The target was a BON domain-containing protein from the Terrabacteria group, or possibly a single domain of that protein.

Target sequence: MPLEDKQTRRLVEREVAKHPIDSSLMTVAVINGVAYLGGRAGPLRGALGRGVDVKRELGLIAEAVSQLRGIQDVVNDVQLGL

The binder was an antibody Fv, which started out as: VH: QVQLQQPGAELVKPGASVKLSCKASGYTSKNQRSHWVKQRPGHGLEWIGEINLDTGETNYNEKIQKKATLTADKSSSTAFMQLSSLTSEDSAVYYCARYFPLTHTMVWGAGTTVTVSS VL: DILLTQSPAILSVSPGERVSFSCRASQSVYFLLHWYQQRTNGSPRLLIKYVNRLASGIPSRFSGSGSGTDFTLSINSVESEDIANYYCQQRNRNTMTFGSGTKLEIK

Predicted starting complex, target first:
């Protein structure tokens, strides 16, 4: 795994963590500047998850990731539900 | 809808240069990448290179003789390819393609037919 | 450098038949493999990106599969408008490569 892809993966993981969803079962890979978002995501428990549209948040994540330095494209293959 | 505009044809003499343009209509987004692809008559598709319109970063096909220099004008959303020292082997259709990461779309121009007469 | 070999060079089928196009990479391209259609006198048109994801506006009769070095494009019921050349394409960090192409003919 090239060092640049490894460093870019960390930036993607940090970006995912900023969003109000349960991303604990998501997977992140970066290959040749292409970010792959896989696994599963769901709502946060309790008040933090109230009113949050997880599908919409995943779209916002993909948009934000696509703007990161070193990312040329994003593949969003995350399934809804934990 | 985003469309790419390319001139339809260019007639040039051997040894000359030509500068091809590829303008995206209307819409501007960050991190657009413009690709250029050559297709000789009866042949497949050959990638020439790419340019990021925001940063100016370029990548070129290292397997072929460098004939192309890629530039861009970010404010007009226009990519340019200058082809130099033209020979009959450079007679081809030259496509531009533009990737828009925010919408995840790849748009192709109609191509410019370059004819090197001799 | 990565070489993409497409076989066969020409496929000739009847309308309604299922057809498959093969693309082999000389080394792994992971999931970074795409398919293009080019009709006579037309521009290339993206059909499938990242192995199996249909591009916007592409009919569901098109599908893709594979991984690593061996990839397949399929049309489950060929229509006359599918007459075209089909190219696989890969991109690594610094280069983009197109396959040799397969021409689809309808008899």
């Amino acid at each position: 795994m090239p060092l640049e892809d490894k460093q870019t993966r960390r930036l993607v993981e940090r970006e995912v963590a900023k969003h109000p969803i349960d991303s604990s079962l998501m997977t992140v890979a970066v290959i040749n500047g292409v970010a792959y978002l896989g696994g599963r995501a769901g709502p946060l428990r309790g008040a933090l998850g109230r009113g949050v549209d997880v599908k919409r948040e995943l779209g916002l994540i993909a948009e934000a990731v696509s703007q990161l330095r070193g990312i040329q494209d994003v593949v969003n293959d995350v399934q809804l539900g934990l | 809808q985003v469309q790419l505009q390319q001139p339809g044809a260019e007639l040039v003499k051997p040894g000359a240069s030509v500068k091809l343009s590829c303008k995206a209509s209307g819409y501007t987004s960050k991190n657009q990448r413009s690709h250029w692809v050559k297709q000789r008559p009866g042949h497949g598709l050959e990638w020439i290179g790419e340019i990021n319109l925001d940063t100016g970063e370029t990548n070129y096909n290292e397997k072929i003789q460098k004939k192309a220099t890629l530039t861009a004008d970010k404010s007009s959303s226009t990519a340019f390819m200058q082809l130099s020292s033209l020979t009959s082997e450079d007679s081809a259709v030259y496509y531009c393609a533009r990737y828009f990461p925010l919408t995840h779309t790849m748009v192709w121009g109609a191509g410019t037919t370059v004819t090197v007469s001799s | 450098d990565i070489l993409l070999t497409q076989s066969p060079a020409i496929l000739s089928v009847s309308p309604g038949e299922r057809v498959s196009f093969s693309c082999r990479a000389s080394q792994s391209v992971y999931f970074l493999l795409h398919w293009y259609q080019q009709r006579t006198n037309g521009s290339p048109r993206l059909l499938i990106k990242y192995v199996n994801r249909l591009a916007s506006g592409i009919p569901s009769r098109f599908s893709g599969s594979g991984s690593g070095t061996d990839f397949t494009l399929s049309i489950n019921s060929v229509e006359s408008e599918d007459i075209a050349n089909y190219y696989c394409q890969q991109r690594n960090r610094n280069t983009m490569t197109f396959g040799s192409g397969t021409k689809l003919e309808i008899k």

The site centred on the target's strands, where hydrophobic I31, V34, Y36 and V75 lay alongside acidic D73. Around them were loops carrying N32, Q72 and D77, the N-terminus, and a helix bearing E63, S66 and Q67. Antibody residues are numbered sequentially along each chain. All the structures and binding effects we will look at were computed, not measured.

## Trial 1: Light-chain Y50L/R93N

Versus the starting design, our first reference, the light-chain Y50L/R93N variant was probably a far weaker binder. Y50 had rested against target V34 and V75 and hydrogen-bonded to D73, while R93 had formed salt bridges with target E4 and D5. Leucine lacks the hydroxyl and asparagine the charge, but with no reliable pose, neither could be singled out.

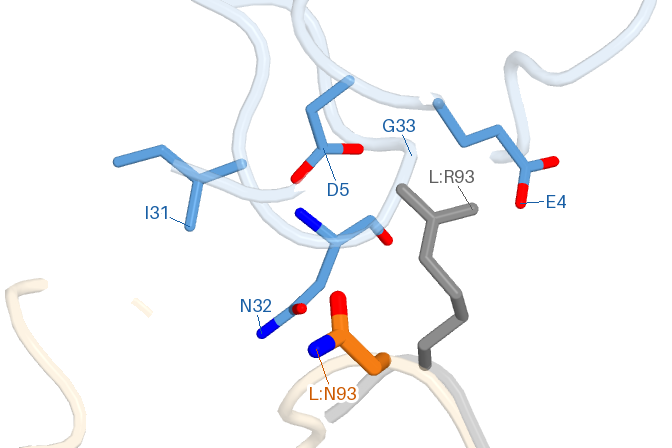
Light-chain R93N near target E4, D5 and N32, with the variant laid onto the earlier pose (old side chain gray, new orange, target blue). The close-ups each come from a single predicted structure, whose polar contacts are dashed; the text follows the consensus of the predictions, so the two can differ.

## Trial 2: Heavy-chain L102Q and light-chain F31M

With heavy-chain L102Q and light-chain F31M, predicted affinity decreased. L102 had leaned on the target helix at E63 and Q67, and F31 had covered target I31, V34 and Y36. Losing nonpolar or aromatic packing may have hurt, although the variant could not be placed with confidence.

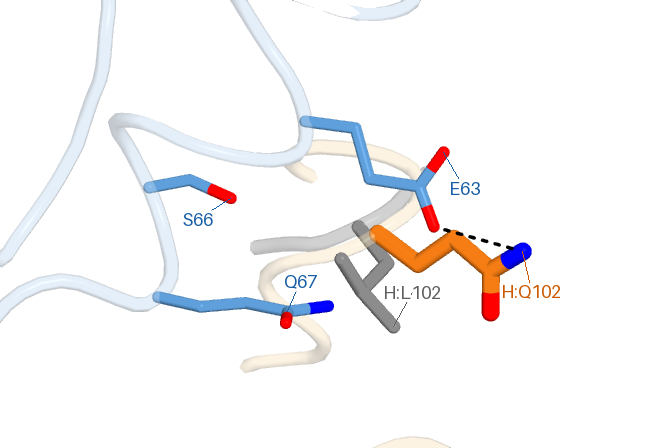
Heavy-chain L102Q beside target E63, S66 and Q67.

## Trial 3: Light-chain R53K

The light-chain R53K change, in CDR-L2, increased the binder's predicted affinity, and this variant became the reference. Lysine kept arginine's salt bridge with target D77. Elsewhere, heavy-chain H104 replaced Y99 in packing against target D73, and some contact with E63 and Q72 fell away. The charge pairing survived, but the contacts did not explain the gain.

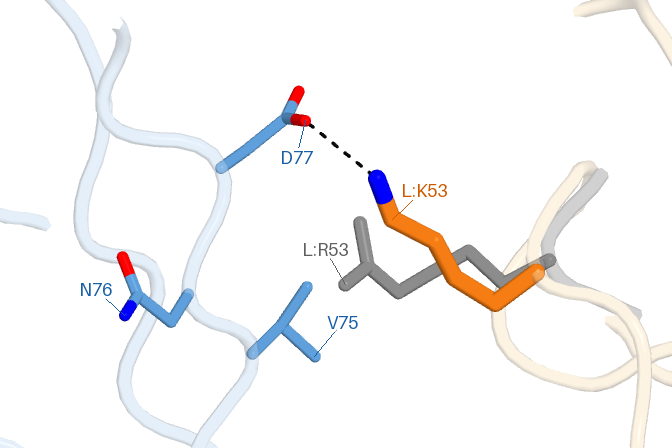
Light-chain R53K beside target V75, N76 and D77.

## Trial 4: Heavy-chain Y99T and light-chain L32I

The variant with heavy-chain Y99T and light-chain L32I probably bound about as well as the reference, which we kept. Y99 had only grazed the target in that reference, so threonine had little to lose. Isoleucine preserved leucine's hydrophobic contact with target I31 and V34, though not its contact with target N32.

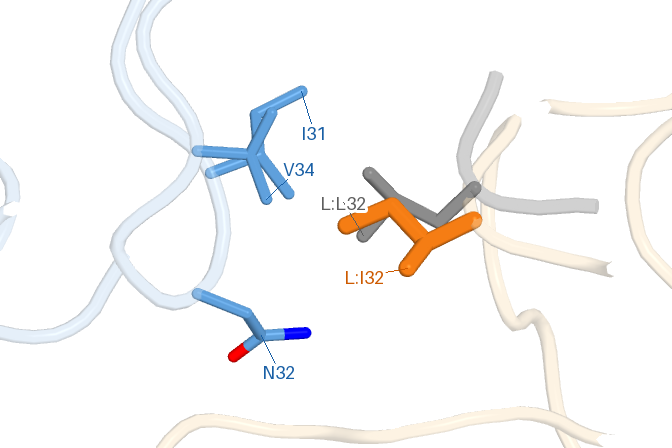
Light-chain L32I beside target I31, N32 and V34.

## Trial 5: Light-chain F31L/R93N

The light-chain F31L/R93N variant's predicted affinity dropped sharply. It gave up the ring lying on target I31, V34 and Y36, along with the charge facing E4 and D5, and no dependable pose emerged. R93N had now appeared in two unsuccessful pairs, but never alone.

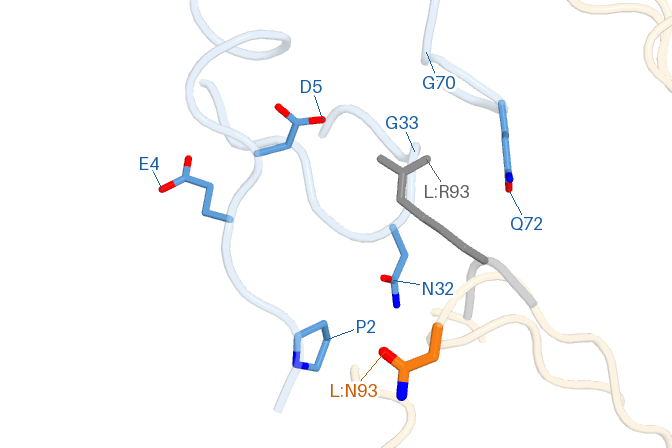
Light-chain R93N near target E4, D5, N32 and Q72.

## Trial 6: Light-chain L32Y

The light-chain L32Y change greatly decreased predicted affinity. Leucine had sat against target I31, N32 and V34, and with tyrosine the complex could not be modelled confidently. Since isoleucine had been tolerated, the ring was plausibly too bulky for this spot.

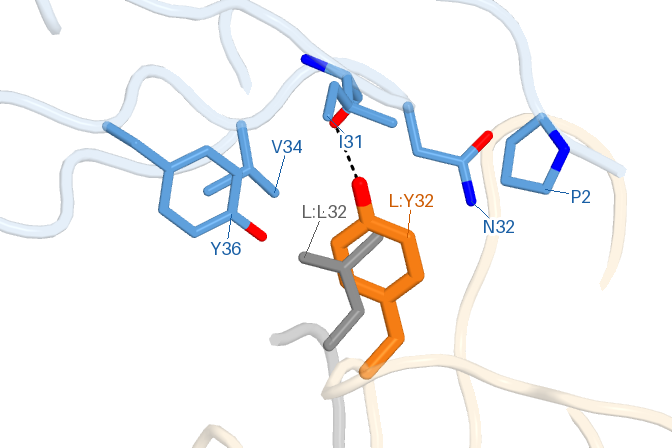
Light-chain L32Y near target I31, N32, V34 and Y36.

## Trial 7: Light-chain L32N/R91K

Versus the reference, the light-chain L32N/R91K variant was probably the stronger binder, and both changes were carried forward. The new asparagine only brushed target V34 and Y36, so leucine's packing seemed dispensable. In CDR-L3, lysine hydrogen-bonded to target Q72, which arginine had scarcely reached. Heavy-chain R33 and P101 also gained hydrogen bonds, to the target's Q72 backbone and S66 respectively. These polar contacts may have helped, but neither change was tested alone.

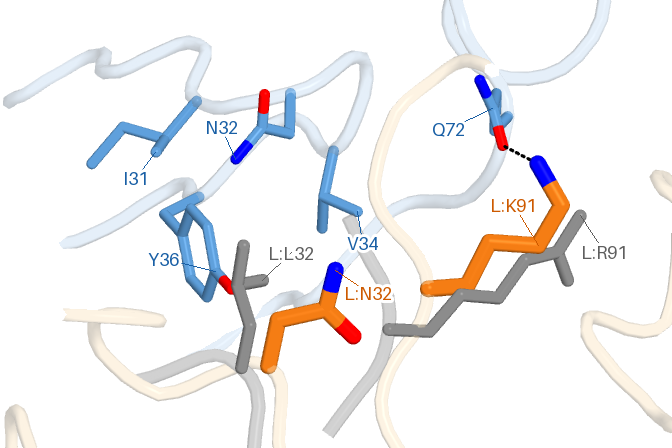
Light-chain L32N/R91K with target I31, N32, V34, Y36 and Q72.

## Trial 8: Light-chain R93Y

The light-chain R93Y variant's predicted affinity increased, making it the new reference. Arginine's salt bridges to target E4 and D5 disappeared, as did its hydrogen bond to the G70 backbone. Tyrosine instead lay against target N32, G33, G70 and Q72, keeping the main-chain hydrogen bond to Q72. Glycines leave backbone exposed for a flat ring to cover, and that fit may have been worth more than salt bridges competing with water.

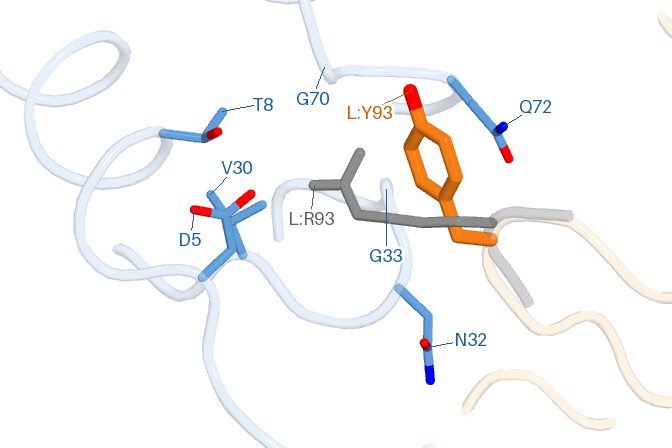
Light-chain R93Y among target D5, N32, G33, G70 and Q72.

## Trial 9: Light-chain Y30V

The light-chain Y30V change, in CDR-L1, greatly decreased predicted affinity. Tyrosine had spanned target M1, P2, I31 and Y36, whereas valine made no lasting contact. Light-chain Y93 also slipped off target G70 and Q72. Hydrophobicity alone was apparently not enough without the ring's reach.

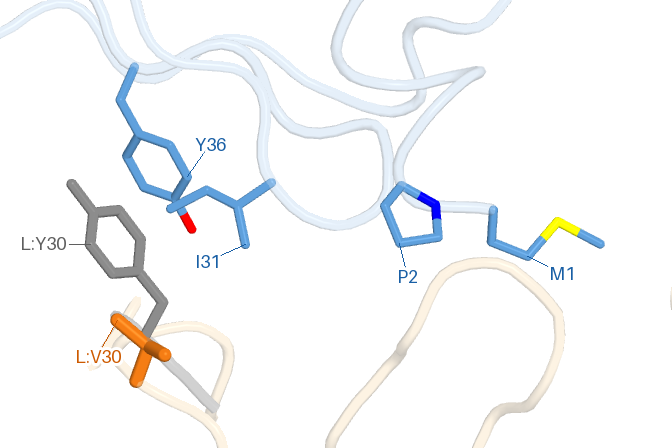
Light-chain Y30V beside target M1, P2, I31 and Y36.

## Trial 10: Heavy-chain Y99L and light-chain Y93W

Versus the reference, the variant with heavy-chain Y99L and light-chain Y93W was probably the weaker binder. Leucine lost the packing and hydrogen bond that Y99 now made with target D73. Tryptophan stayed on target N32, G33 and G70 and kept the main-chain bond to Q72, but no longer packed against it. Either loss could have been responsible.

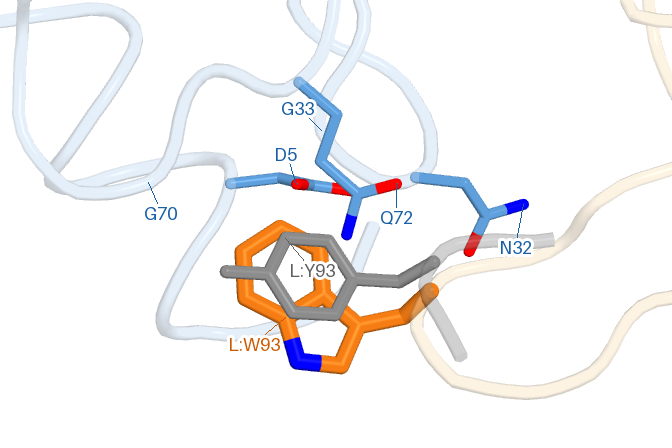
Light-chain Y93W near target N32, G33, G70 and Q72.

## Trial 11: Heavy-chain L102Q

With heavy-chain L102Q alone, predicted affinity fell steeply. Leucine, in CDR-H3, had rested on target E63, while glutamine found no stable contact. The pose shifted, heavy-chain N31 lost its bond to the target's S66 backbone, and light-chain Y93 left target G70 and Q72. Leucine's nonpolar contact may therefore have steadied the whole Fv.

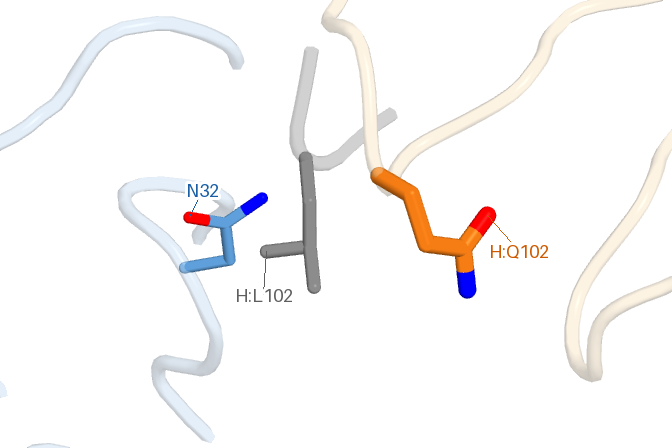
Heavy-chain L102Q with target N32 drawn, the old binder laid onto the new pose.

## Trial 12: Heavy-chain Y99L

The heavy-chain Y99L change left predicted affinity essentially unaltered, and the reference stayed. The hydrogen bond and packing with target D73 went, while heavy-chain K30 and H104 picked up contacts with target Q67 and V74, perhaps compensating. This pointed to light-chain Y93W as the likelier liability in trial 10.

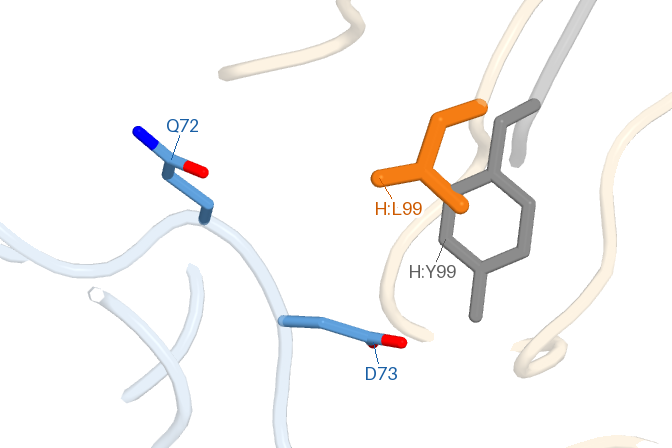
Heavy-chain Y99L beside target Q72 and D73.

## Trial 13: Heavy-chain L102Y and light-chain N92Y

The variant with heavy-chain L102Y and light-chain N92Y probably bound far more weakly than the reference. Y102 touched target Q67 as well as E63. Y92 moved onto target P2 and I31, holding target N32 only through its main chain. Meanwhile, light-chain Y30, F31 and Y93 lost target I31, Y36 and N32, respectively. The added bulk may have displaced useful packing, though we could not tell which tyrosine mattered.

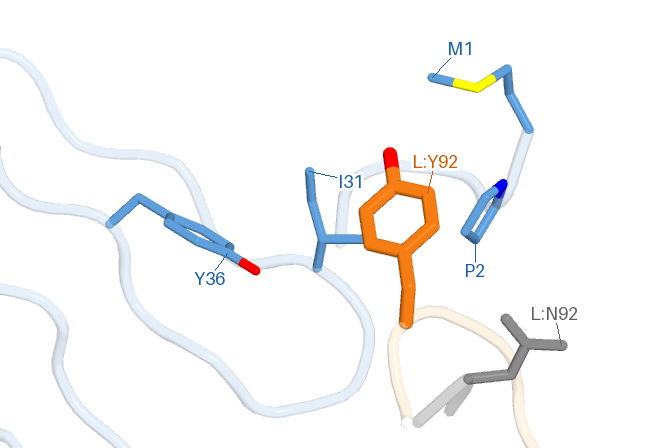
Light-chain N92Y near target M1, P2, I31 and Y36, the old binder laid onto the new pose.

## Trial 14: Heavy-chain P101S and light-chain Y93R

With heavy-chain P101S and light-chain Y93R, predicted affinity decreased. Serine gave up proline's packing on target D73. Arginine restored the salt bridges to target E4 and D5 but lost the ring's packing on G70 and Q72. That agreed with trial 8, although losing the rigid proline may also have contributed.

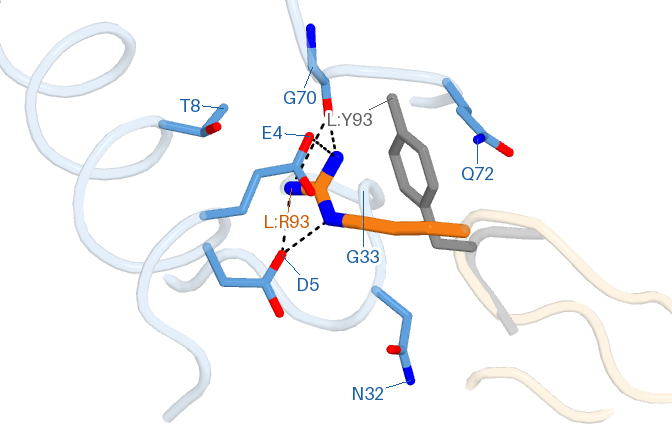
Light-chain Y93R among target E4, D5, G70 and Q72.

## Trial 15: Heavy-chain Y99S and light-chain K91A

Together, heavy-chain Y99S and light-chain K91A greatly decreased predicted affinity. They removed the side chains that had hydrogen-bonded to target D73 and Q72, and no trustworthy pose remained. Earlier tolerance at heavy-chain 99 made K91A the natural suspect, but this pair could not establish that.

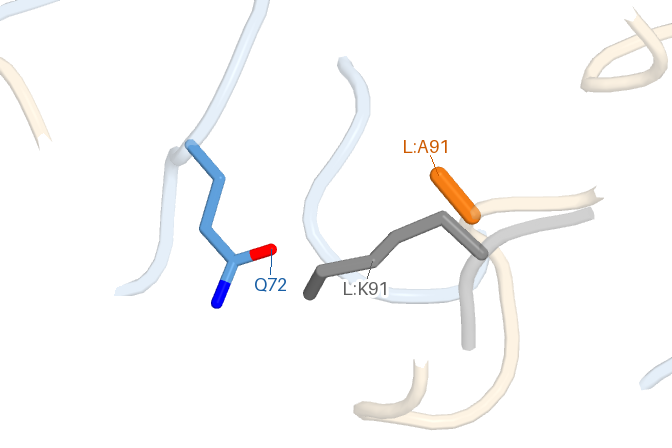
Light-chain K91A beside target Q72, with the variant laid onto the earlier pose.

## Trial 16: Light-chain S28G/N92G

Versus the reference, the light-chain S28G/N92G variant was probably a much weaker binder. S28 had touched target M1 and P2, and N92 had nestled against target N32 with a hydrogen bond. The glycines hardly reached those partners and may also have loosened their loops. New contacts elsewhere apparently did not compensate.

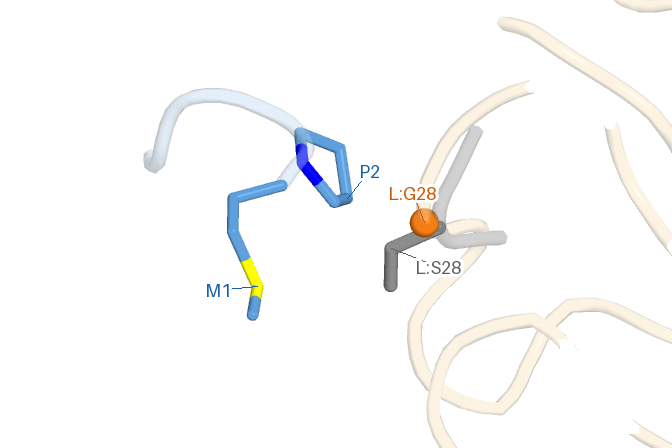
Light-chain S28G beside target M1 and P2.

## Trial 17: Light-chain Y50F

The light-chain Y50F variant's predicted affinity decreased sharply. Phenylalanine still covered target V34, D73 and V75, but lost the hydrogen bond to D73 and the contact with Y36. Since only a hydroxyl had been removed, its bond to the carboxylate was very likely important, unlike the one from heavy-chain Y99.

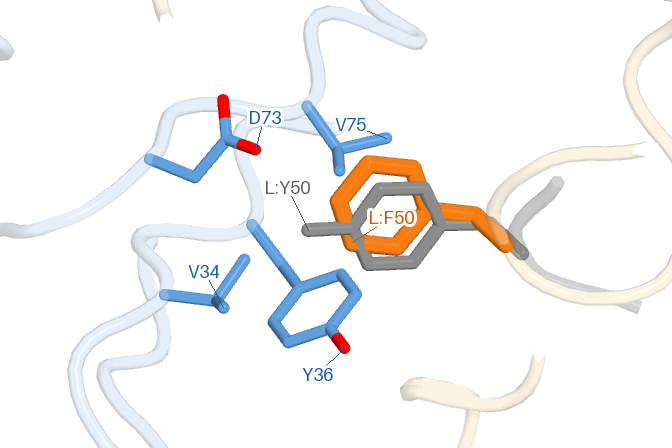
Light-chain Y50F against target V34, Y36, D73 and V75.

## Trial 18: Light-chain Y93W

The light-chain Y93W change alone greatly decreased predicted affinity. Tryptophan kept target N32, G33 and G70 and reached E4, but lost both the packing and the main-chain hydrogen bond to Q72. The larger ring probably fitted these loops poorly. Why the loss had been milder alongside heavy-chain Y99L was unclear.

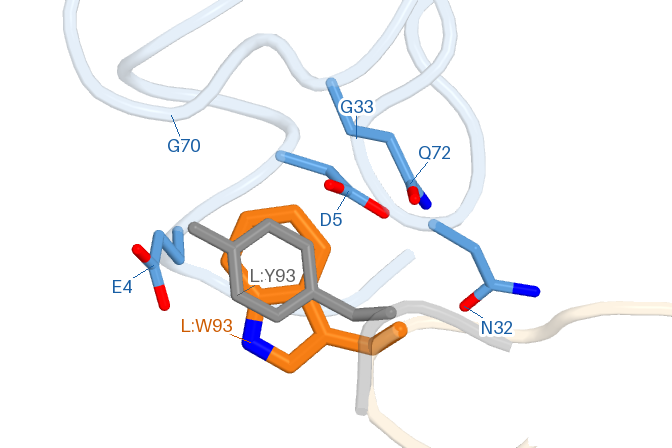
Light-chain Y93W among target E4, N32, G33, G70 and Q72.

## What the predictions favored

The best design came from trial 8 and carried light-chain L32N/R53K/R91K/R93Y, with the heavy chain unchanged. It had a confidently modelled interface and was predicted to bind far better than the start.

Final sequence: VH: QVQLQQPGAELVKPGASVKLSCKASGYTSKNQRSHWVKQRPGHGLEWIGEINLDTGETNYNEKIQKKATLTADKSSSTAFMQLSSLTSEDSAVYYCARYFPLTHTMVWGAGTTVTVSS VL: DILLTQSPAILSVSPGERVSFSCRASQSVYFNLHWYQQRTNGSPRLLIKYVNKLASGIPSRFSGSGSGTDFTLSINSVESEDIANYYCQQKNYNTMTFGSGTKLEIK

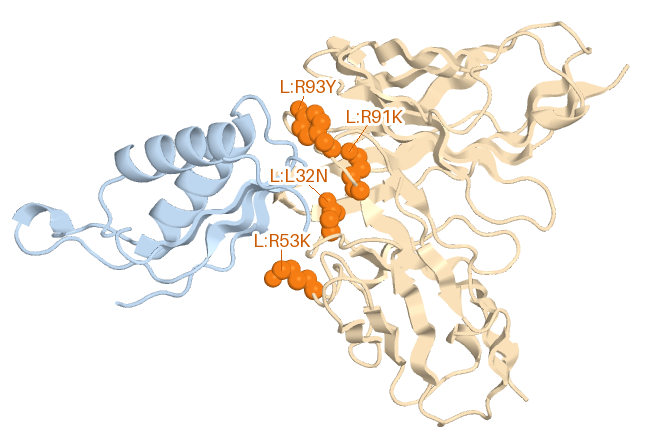
The final complex, with the target pale blue, the binder pale orange and the changed side chains as orange spheres.

So what did this target want? Above all, the predictions favored three light-chain tyrosines: Y30 reaching across target M1, P2, I31 and Y36, Y50 offering its hydroxyl to target D73, and Y93 covering the target's loops at G33, G70 and Q72. They also favored light-chain K53 opposite target D77 and nonpolar heavy-chain L102 against the helix. Light-chain K91 and N92, hydrogen-bonding to target Q72 and N32, looked worth keeping, although they were changed only in pairs. Heavy-chain 99 was forgiving, and light-chain 32 accepted modestly sized side chains.

The predictions argued against a bulky ring at light-chain 32, a short side chain at light-chain 30, loss of the hydroxyl at light-chain 50, and glutamine at heavy-chain 102. At light-chain 93, they preferred tyrosine's fit to either tryptophan's extra size or arginine's salt bridges.